Scientist: The target is a bacterial TetR family transcriptional regulator: MPEDSVEHAVGDGLLLLHEDFRNPVLRARGAAWGTVLARALGRPLHADEAEGVRLGCQLARVWQGALVWWAFTREGAPRVALKTALEDWLRTAGY

The starting antibody Fv, numbered sequentially along each chain, is: VH: EVKLVESGGGLVQPGGSRKLSCAASGFFFELFMMAWVRQAPGKGPEWVAFIKPVPTNIYYADTVTGRFTISRENAKNTLYLEMSSLRSEDTAMYYCARAYRFSPGGYFIDYWGQGTSVTVSS VL: DVVMTQTPLSLPVSLGDQASISCRSSQSLVDSDGNTDLHWYLQKPGQSPKLLIYKLSNRFSGVPDRFSGSGSGTDFTLKISRVEAEDLGVYFCSQFWDNRQTFGGGTKLEIK

A model of the two together, with the target as the first chain:
């Protein structure tokens, strides 16, 4: 029961990502959400909208990558791993 | 709507200390660069200190280095300025300010608070 | 330190006139990307400064198009094409390069 539930949740998550990439409508929705997120994260960082979106995309990718890496390693709390990665990027980018 | 509200000013004797606070709202404070700028009566503004989202990334005007400390508490959306060894020339209106980057080394201030007055006199 | 010098100290005008305010810097304000680190602020009586123009010529949100900034190198000009009563106050130029900011001494715009 618990083993089935965990295995199904992981498998279902992988299947949903696969379908999102293959389905043009779902892929377009994912891209739209990514653009909204990048603009929201980038707006504080830079006065030029285009540069703000570029930096916001970088920050969003760092956040997502840190979450995926935490899911593999399970070291510490996930919010600490995310905060550390975001702060490291900010420092490197001159913020 | 961006709001910056300073507090903690008042009358202080020379050599004294004062801690200013700035309550920020209406924006993602933790990702914005912030500054303190002061304006003595009848004079133009004078930049005092600059702090970035990484709170150890800090810069001071030469006139206040070693005497003033800027800090931020991102969880409370609050900017601080601790002032010590105050002199009569520190008498000014102190403004909390939000800064914006437009290039790798270039910035400007887009919003100012209403200010809090600090008077240093015997 | 970058010194910013404004002229004139006071500028009396009639409503509807064009006004020009000059600012000079002690060094070039053009960065390696070609951006110019020159900004203009207006401080109305009893108020804190407010941003008018950033990066030489870009009007901040809500600033009327009668305000324009120009210049090159070390010499800069703020123009108001048709002065209105609400434009009264003190104008400051500023630079904020390399994490350190300086301001001009101000130009008071007065209505005759």
């Amino acid at each position: 029961m618990p083993e089935d539930s965990v295995e199904h949740a992981v498998g279902d998550g992988l299947l949903l990502l696969h379908e999102d990439f293959r389905n043009p409508v779902l892929r377009a929705r994912g891209a739209a959400w990514g653009t909204v997120l990048a603009r929201a994260l980038g707006r504080p960082l830079h006065a030029d909208e285009a540069e703000g979106v570029r930096l916001g995309c970088q920050l969003a990718r760092v956040w997502q990558g840190a979450l995926v890496w935490w899911a593999f390693t399970r070291e510490g709390a996930p919010r600490v791993a995310l905060k550390t990665a975001l702060e490291d990027w900010l420092r490197t980018a001159g913020y | 709507e961006v709001k910056l509200v300073e507090s903690g000013g008042g009358l202080v004797q020379p050599g004294g200390s004062r801690k200013l606070s700035c309550a920020a709202s209406g924006f993602f404070f933790e990702l914005f660069m912030m500054a303190w700028v002061r304006q003595a009566p009848g004079k133009g503004p004078e930049w005092v200190a600059f702090i970035k989202p990484v709170p150890t990334n800090i810069y001071y005007a030469d006139t206040v280095t070693g005497r003033f400390t800027i800090s931020r508490e991102n969880a409370k959306n609050t900017l601080y300025l601790e002032m010590s060894s105050l002199r009569s020339e520190d008498t000014a209106m102190y403004y909390c300010a939000r800064a914006y980057r437009f290039s790798p080394g270039g910035y400007f201030i887009d919003y100012w608070g209403q200010g809090t007055s600090v008077t240093v006199s015997s | 330190d970058v010194v910013m010098t404004q002229t004139p100290l006071s500028l009396p005008v009639s409503l509807g006139d064009q006004a020009s305010i000059s600012c000079r810097s002690s060094q070039s304000l053009v960065d390696s990307d070609g951006n110019t680190d020159l900004h203009w602020y207006l401080q109305k009586p009893g108020q804190s400064p407010k941003l008018l123009i950033y990066k030489l010529s870009n009007r901040f949100s809500g600033v009327p198009d009668r305000f324009s900034g120009s210049g090159s190198g070390t010499d800069f000009t703020l123009k108001i094409s048709r002065v209105e009563a609400e434009d009264l106050g003190v104008y400051f130029c500023s630079q904020f390069w390399d994490n350190r900011q300086t301001f001009g001494g101000g130009t008071k715009l007065e209505i005759k």

Colleague: All structures and binding effects here are computed predictions; none is measured.

Scientist: Light Asn35 and Trp97 have no steady hold on the target. Is it true that light p.Asn35Asp with p.Trp97Phe would leave binding unaffected?

Colleague: No, predicted binding drops. Neither new residue engages the target, and heavy Phe102 gains a backbone hydrogen bond to target His46, so the contacts don't explain the loss. We keep the starting design.

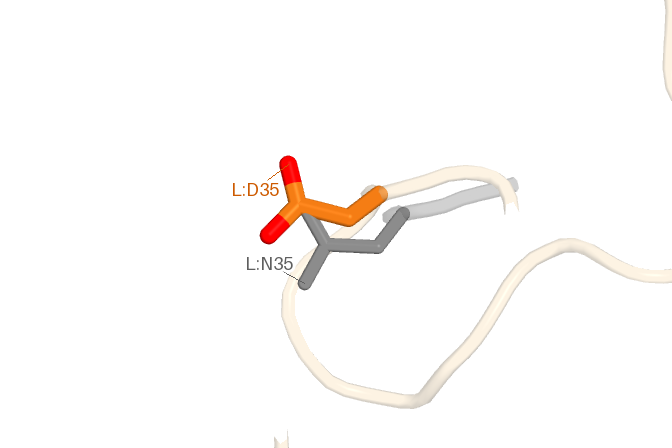
Light p.Asn35Asp, with old side chains gray and new ones orange; target residues, blue in these close-ups, are too distant to appear here. Dashes in these pictures mark polar contacts in a single prediction; the discussion ignores those that don't recur across predictions.

Scientist: Heavy Asn57 grazes target Gly94 and Tyr95. Heavy Tyr100 hydrogen-bonds to the target's Arg43 backbone and lies against Arg43, Pro44, His46 and Ala47. Can heavy p.Asn57Asp with p.Tyr100Trp be regarded as beneficial?

Colleague: No, it is predicted to be highly detrimental. The mutant cannot be placed reliably on the target. Tryptophan is bulkier and lacks tyrosine's hydroxyl, which may matter, but the new charge at 57 could also be responsible.

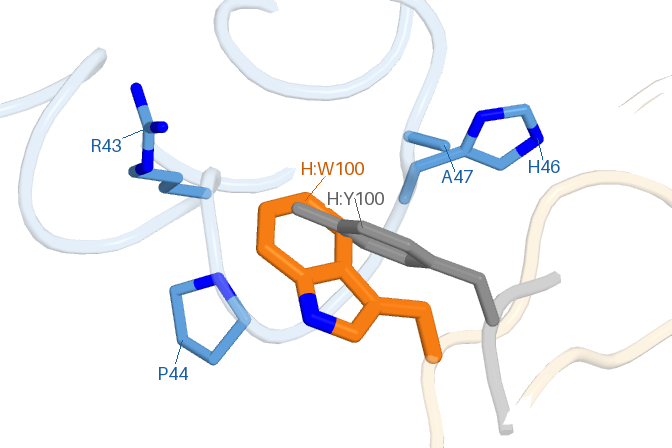
Heavy p.Tyr100Trp beside target Arg43, Pro44, His46 and Ala47.

Scientist: In CDR-H1, heavy Phe28 makes no lasting contact and Phe32 rests on target Pro44. Compared with the start, does heavy p.Phe28Leu with p.Phe32Ser improve binding?

Colleague: Yes, predicted binding improves, and this becomes the working design. Leu28 now sits against target Pro44, which Ser32 only brushes. Heavy Leu31 gains target Leu59 and Leu90, and heavy Pro53 gains Leu90, though heavy Arg101 loses His46. Shedding two rings may let the loop settle closer to those leucines.

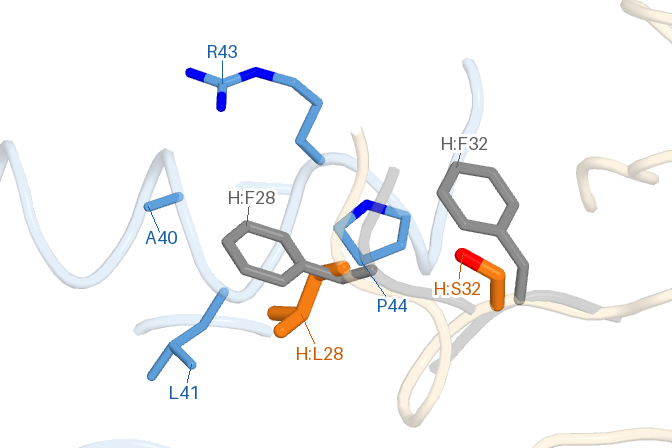
Heavy p.Phe28Leu and p.Phe32Ser near target Leu41, Arg43 and Pro44.

Scientist: Heavy Leu28 now touches target Pro44. Heavy Arg101, in CDR-H3, pairs backbones with target Ala47, hydrogen-bonds to the Ala93 backbone and leans on Tyr95. If we introduce heavy p.Leu28Met and p.Arg101Asp, should we expect improvement?

Colleague: No, expect a steep decline, with no dependable binding pose. Aspartate reverses the charge, is much shorter and cannot donate a side-chain hydrogen bond to a backbone carbonyl. That is a plausible cause, though the methionine's effect isn't separable.

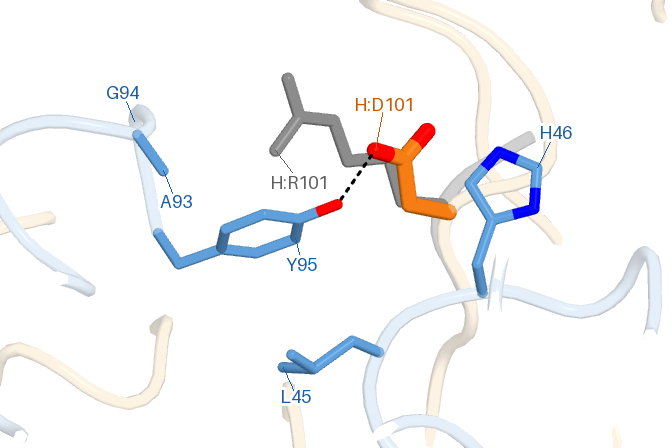
Heavy p.Arg101Asp with target His46, Ala93 and Tyr95.

Scientist: Heavy Ser32 skims target Pro44. Heavy Val54, in CDR-H2, contacts target Leu90, Arg91 and Tyr95, and shares a backbone hydrogen bond with Tyr95. I'm thinking about heavy p.Ser32Ile with p.Val54Leu. Worth it?

Colleague: Not for binding; no real change is expected. Ile32 packs against target Pro44, and Leu54 keeps the backbone bond while trading side-chain contact with Tyr95 for Glu87. Heavy Arg101 regains target His46, but heavy Leu31 loses Leu90. Gains and losses may cancel, and neither swap is kept.

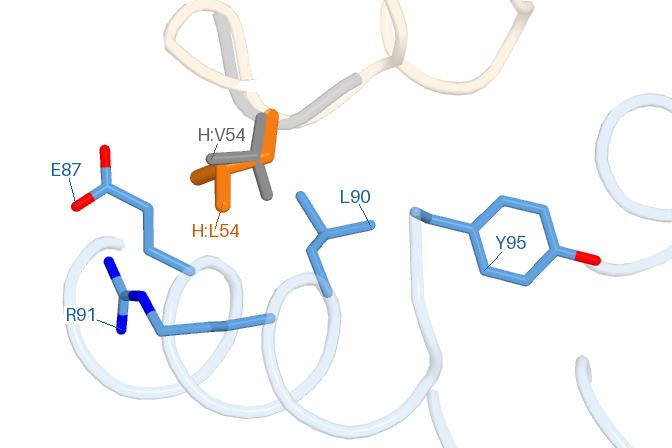
Heavy p.Val54Leu near target Glu87, Leu90, Arg91 and Tyr95.

Scientist: Heavy Leu31 nestles among target Leu41, Pro44, Leu59 and Leu90, while heavy Phe102 hardly reaches His46 and Ala47. Does heavy p.Leu31Thr with p.Phe102Tyr give the target a stronger partner?

Colleague: No, a much weaker one in the prediction, with no trustworthy placement. A short, polar threonine probably serves that hydrophobic patch poorly, although the added hydroxyl at 102 may contribute.

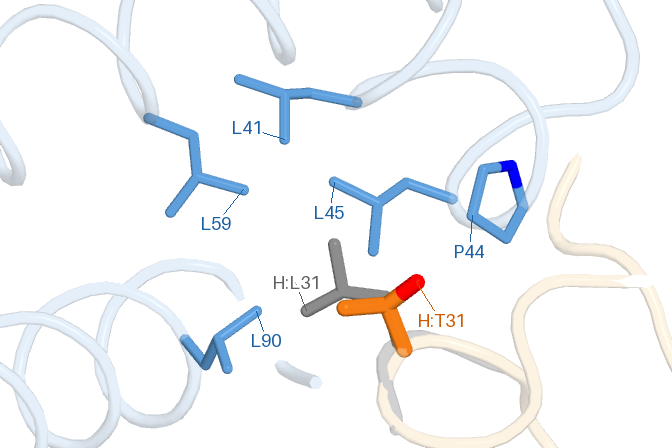
Heavy p.Leu31Thr among target Leu41, Pro44, Leu59 and Leu90.

Scientist: Heavy Leu28 still meets target Pro44, and heavy Arg101 spans Ala47, Ala93 and Tyr95. Is it true that heavy p.Leu28Ile with p.Arg101Ser would leave binding unaffected?

Colleague: No, predicted binding drops sharply. Ile28 only grazes target Ala40 and Pro44. Ser101 keeps the backbone bond to Ala47 but loses Ala93 and Tyr95. That suggests the arginine's reach matters, though looser packing at 28 may share the blame.

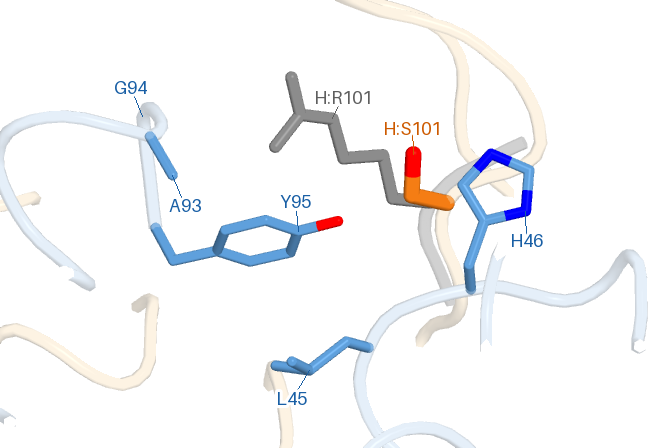
Heavy p.Arg101Ser with target His46, Ala93 and Tyr95.

Scientist: Heavy Glu30 has no stable target contact, while heavy Val54 lies along target Leu90, Arg91 and Tyr95. Can heavy p.Glu30Phe with p.Val54Asn be regarded as beneficial?

Colleague: Yes, it is predicted to be beneficial, and both swaps enter the working design. Phe30 packs against target Trp63 and Leu86. Asn54 keeps only the backbone bond to Tyr95. Heavy Leu31 trades target Leu90 for Leu45, and heavy Lys52 loses its bond to the Gly94 backbone. Covering more hydrophobic surface with a ring likely outweighs those losses, but neither swap is tested alone.

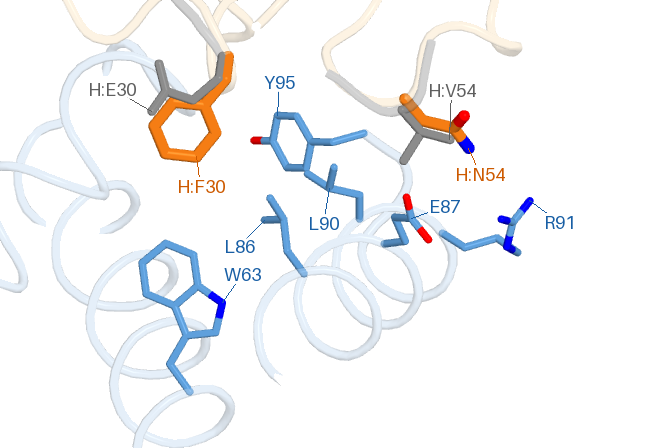
Heavy p.Glu30Phe and p.Val54Asn with target Trp63, Leu86, Leu90 and Tyr95.

Scientist: Heavy Leu28 now rests on target Leu41, and heavy Pro53 on Leu90 and Tyr95. Compared with the working design, does heavy p.Leu28Arg with p.Pro53Leu improve binding?

Colleague: No, predicted binding declines steeply. Arg28 hydrogen-bonds to the target's Ala40 backbone, Leu53 keeps proline's partners, and heavy Lys52 and Tyr100 recover hydrogen bonds. But heavy Phe30 leaves target Trp63 and Leu86, and heavy Leu31 leaves Leu45. The extra polar bonds apparently cannot repay the lost hydrophobic packing.

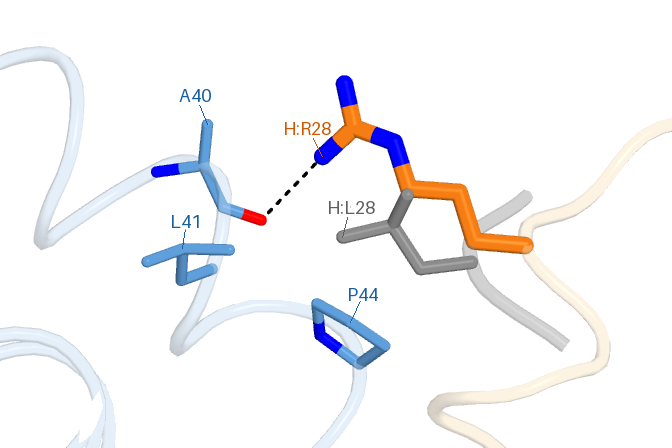
Heavy p.Leu28Arg near target Ala40, Leu41 and Pro44.

Scientist: In the working design, heavy Tyr100 touches just target Pro44, and heavy Gly105 has no steady partner. If we introduce heavy p.Tyr100Gln and p.Gly105Arg, should we expect improvement?

Colleague: Yes, improvement is expected, and we carry both forward. Gln100 hydrogen-bonds to the target's Arg43 backbone and contacts Ala47. A slim, flexible amide may suit that exposed backbone better than a ring does. Arg105 makes no lasting contact, though an indirect contribution remains possible.

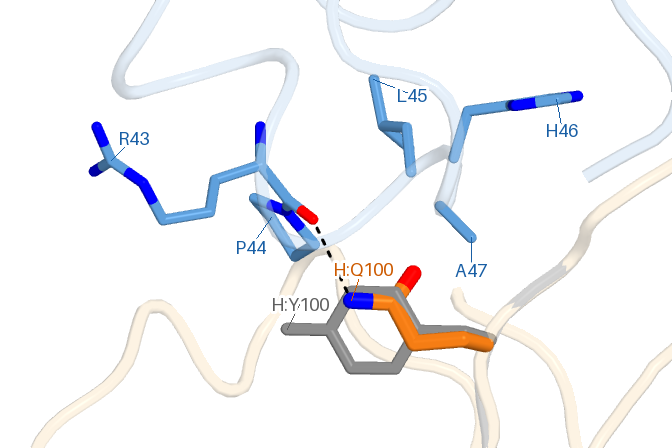
Heavy p.Tyr100Gln beside target Arg43, Pro44 and Ala47.

Scientist: Heavy Arg101 lies against target His46 and Tyr95 and pairs backbones with Ala47; heavy Phe102 brushes His46 and Ala47. I'm thinking about heavy p.Arg101Met with p.Phe102Arg. Worth it?

Colleague: Probably not; binding is predicted to fall a long way, and no reliable pose emerges. Methionine offers length without arginine's charged, hydrogen-bonding tip, and an arginine next door apparently cannot stand in. Losing the ring at 102 may also hurt.

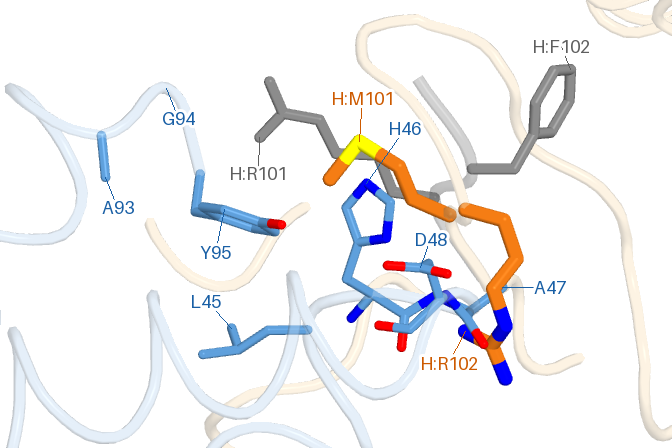
Heavy p.Arg101Met and p.Phe102Arg, overlaid on the working design's pose, near target His46, Ala47, Asp48 and Tyr95.

Scientist: Heavy Leu28 contacts target Leu41, and heavy Gln100 holds the Arg43 backbone and touches Ala47. Does heavy p.Leu28Phe with p.Gln100Asp give the target a stronger partner?

Colleague: No, a far weaker one is predicted, and its position on the target is uncertain. Aspartate is shorter than glutamine and would be a poor partner for a backbone carbonyl. Restoring the bulky ring at 28 could also disturb CDR-H1.

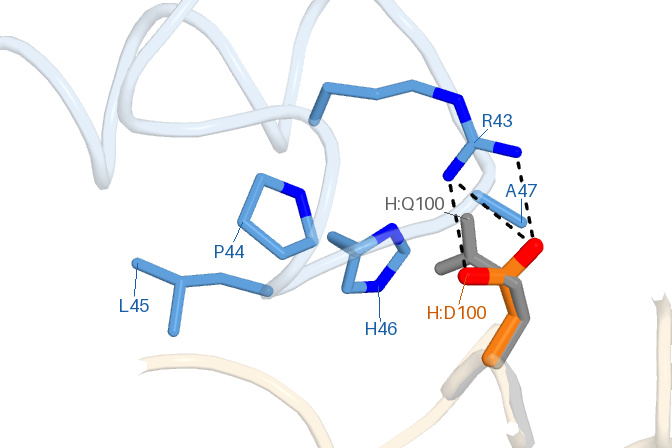
Heavy p.Gln100Asp beside target Arg43, Pro44 and Ala47.

Scientist: Heavy Leu31 fits against target Leu41, Pro44, Leu45 and Leu59, while heavy Ser32 skims Pro44. Is it true that heavy p.Leu31Ile with p.Ser32Leu would leave binding unaffected?

Colleague: No, predicted binding drops heavily. Ile31 keeps only target Pro44 and Leu45, Leu32 still just skims Pro44, and heavy Phe30 loses Trp63. Isoleucine branches closer to the backbone than leucine, so shape may matter as much as hydrophobicity here. The larger residue at 32 could also shift the loop.

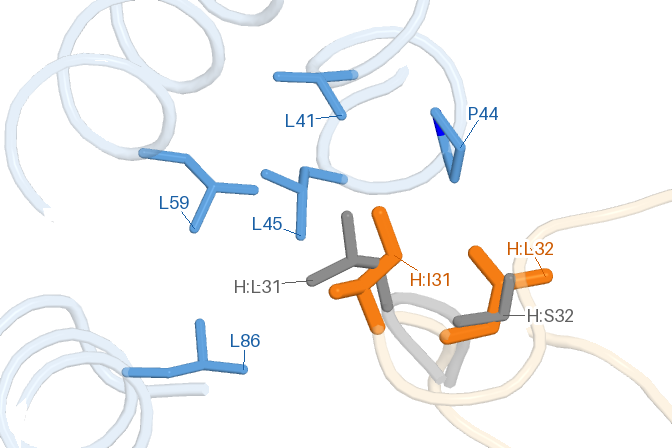
Heavy p.Leu31Ile and p.Ser32Leu near target Leu41, Pro44, Leu45 and Leu59.

Scientist: Heavy Pro53 sits on target Leu90 and Tyr95, and heavy Asn54 bonds to Tyr95 through the backbone. Can heavy p.Pro53Val with p.Asn54Val be regarded as beneficial?

Colleague: No, it is predicted to be detrimental. Val53 keeps proline's contacts, Val54 adds packing on target Leu90, Arg91 and Tyr95, and heavy Lys52 regains its Gly94 bond. Yet heavy Leu28 loses target Leu41, and heavy Phe30 loses Trp63 and Leu86. Changing CDR-H2 seems to cost the neighboring loop its fit.

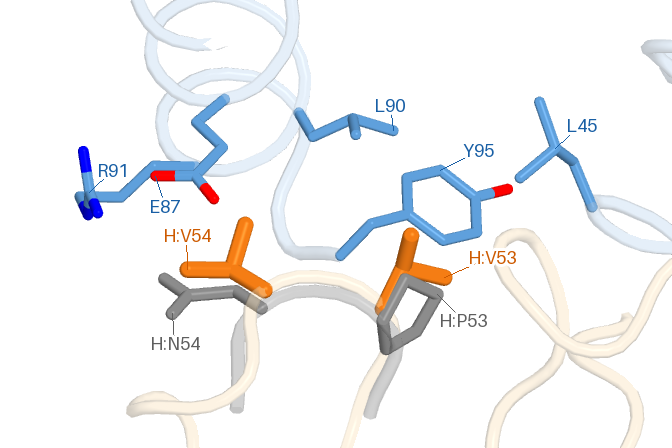
Heavy p.Pro53Val and p.Asn54Val near target Leu90, Arg91 and Tyr95.

Scientist: Take heavy Leu31 again, against target Leu41, Pro44, Leu45 and Leu59, and heavy Ser32, at the edge of Pro44. Compared with the working design, does heavy p.Leu31Phe with p.Ser32Gln improve binding?

Colleague: No, predicted binding declines greatly. Phe31 keeps leucine's partners, and Gln32 packs on target Pro44 and hydrogen-bonds to its backbone. However, heavy Leu28 comes off target Leu41, and heavy Phe30 off Trp63 and Leu86. The added bulk may push those neighbors away.

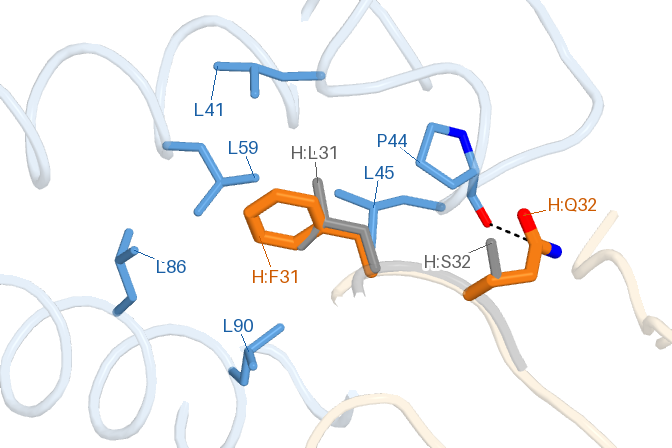
Heavy p.Leu31Phe and p.Ser32Gln with target Leu41, Pro44, Leu59 and Leu86.

Scientist: Heavy Pro53 still contacts target Leu90 and Tyr95, and heavy Ser103 scarcely meets His46. If we introduce heavy p.Pro53Tyr and p.Ser103His, should we expect improvement?

Colleague: No, expect a large decline. Tyr53 hydrogen-bonds to target Glu87 and packs against it and Leu90, but leaves Tyr95; His103 stays marginal. Heavy Asn57 and Phe102 gain hydrogen bonds, while heavy Phe30 loses target Trp63 and heavy Arg101 loses His46. Every mutant replacing Pro53 loses the Trp63 contact, hinting that this compact, rigid residue helps position the loops.

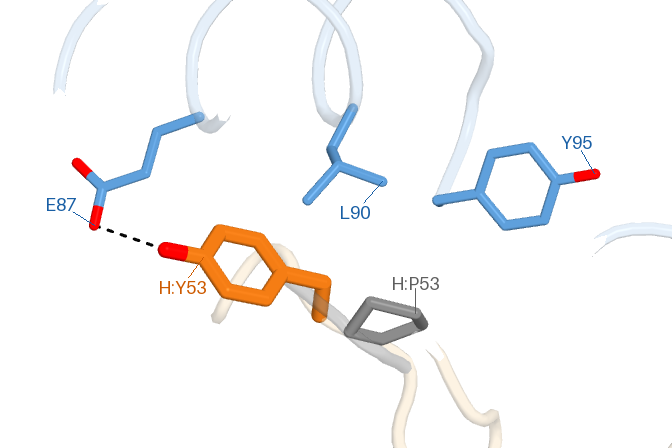
Heavy p.Pro53Tyr near target Glu87, Leu90 and Tyr95.

Scientist: Which design comes out best overall?

Colleague: The working design, with heavy p.Phe28Leu, p.Glu30Phe, p.Phe32Ser, p.Val54Asn, p.Tyr100Gln and p.Gly105Arg. Its interface is confidently modelled, and it is predicted to bind far better than the start: VH: EVKLVESGGGLVQPGGSRKLSCAASGFLFFLSMMAWVRQAPGKGPEWVAFIKPNPTNIYYADTVTGRFTISRENAKNTLYLEMSSLRSEDTAMYYCARAQRFSPRGYFIDYWGQGTSVTVSS VL: DVVMTQTPLSLPVSLGDQASISCRSSQSLVDSDGNTDLHWYLQKPGQSPKLLIYKLSNRFSGVPDRFSGSGSGTDFTLKISRVEAEDLGVYFCSQFWDNRQTFGGGTKLEIK

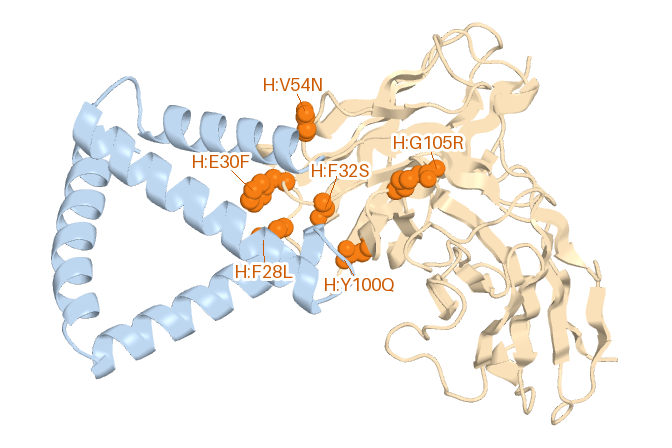
The whole final complex, with the target pale blue, the binder pale orange and side chains that differ from the start as orange spheres.

Scientist: So what does this target want from a binder?

Colleague: The predictions favor a heavy-chain interface built on well-fitted hydrophobic side chains: Leu28 on target Leu41, Phe30 on Trp63 and Leu86, and Leu31 among Leu41, Pro44, Leu45 and Leu59, with a small serine at heavy 32. Heavy Met33, Lys52, Pro53 and Arg101 gather around target Tyr95, whose backbone bonds to heavy 54 whether that is valine, leucine or asparagine. Along target Arg43 to Ala47, they favor a neutral hydrogen-bonding glutamine at heavy 100, a long, positive arginine at 101 and the Phe108 ring against Ala47.

Since the swaps come in pairs, individual roles remain inferences. Still, the predictions argue against aspartate at heavy 100 or 101, against replacing heavy Leu31, Pro53 or Arg101, and against gaining hydrogen bonds or local packing at the expense of heavy Phe30's contact with target Trp63.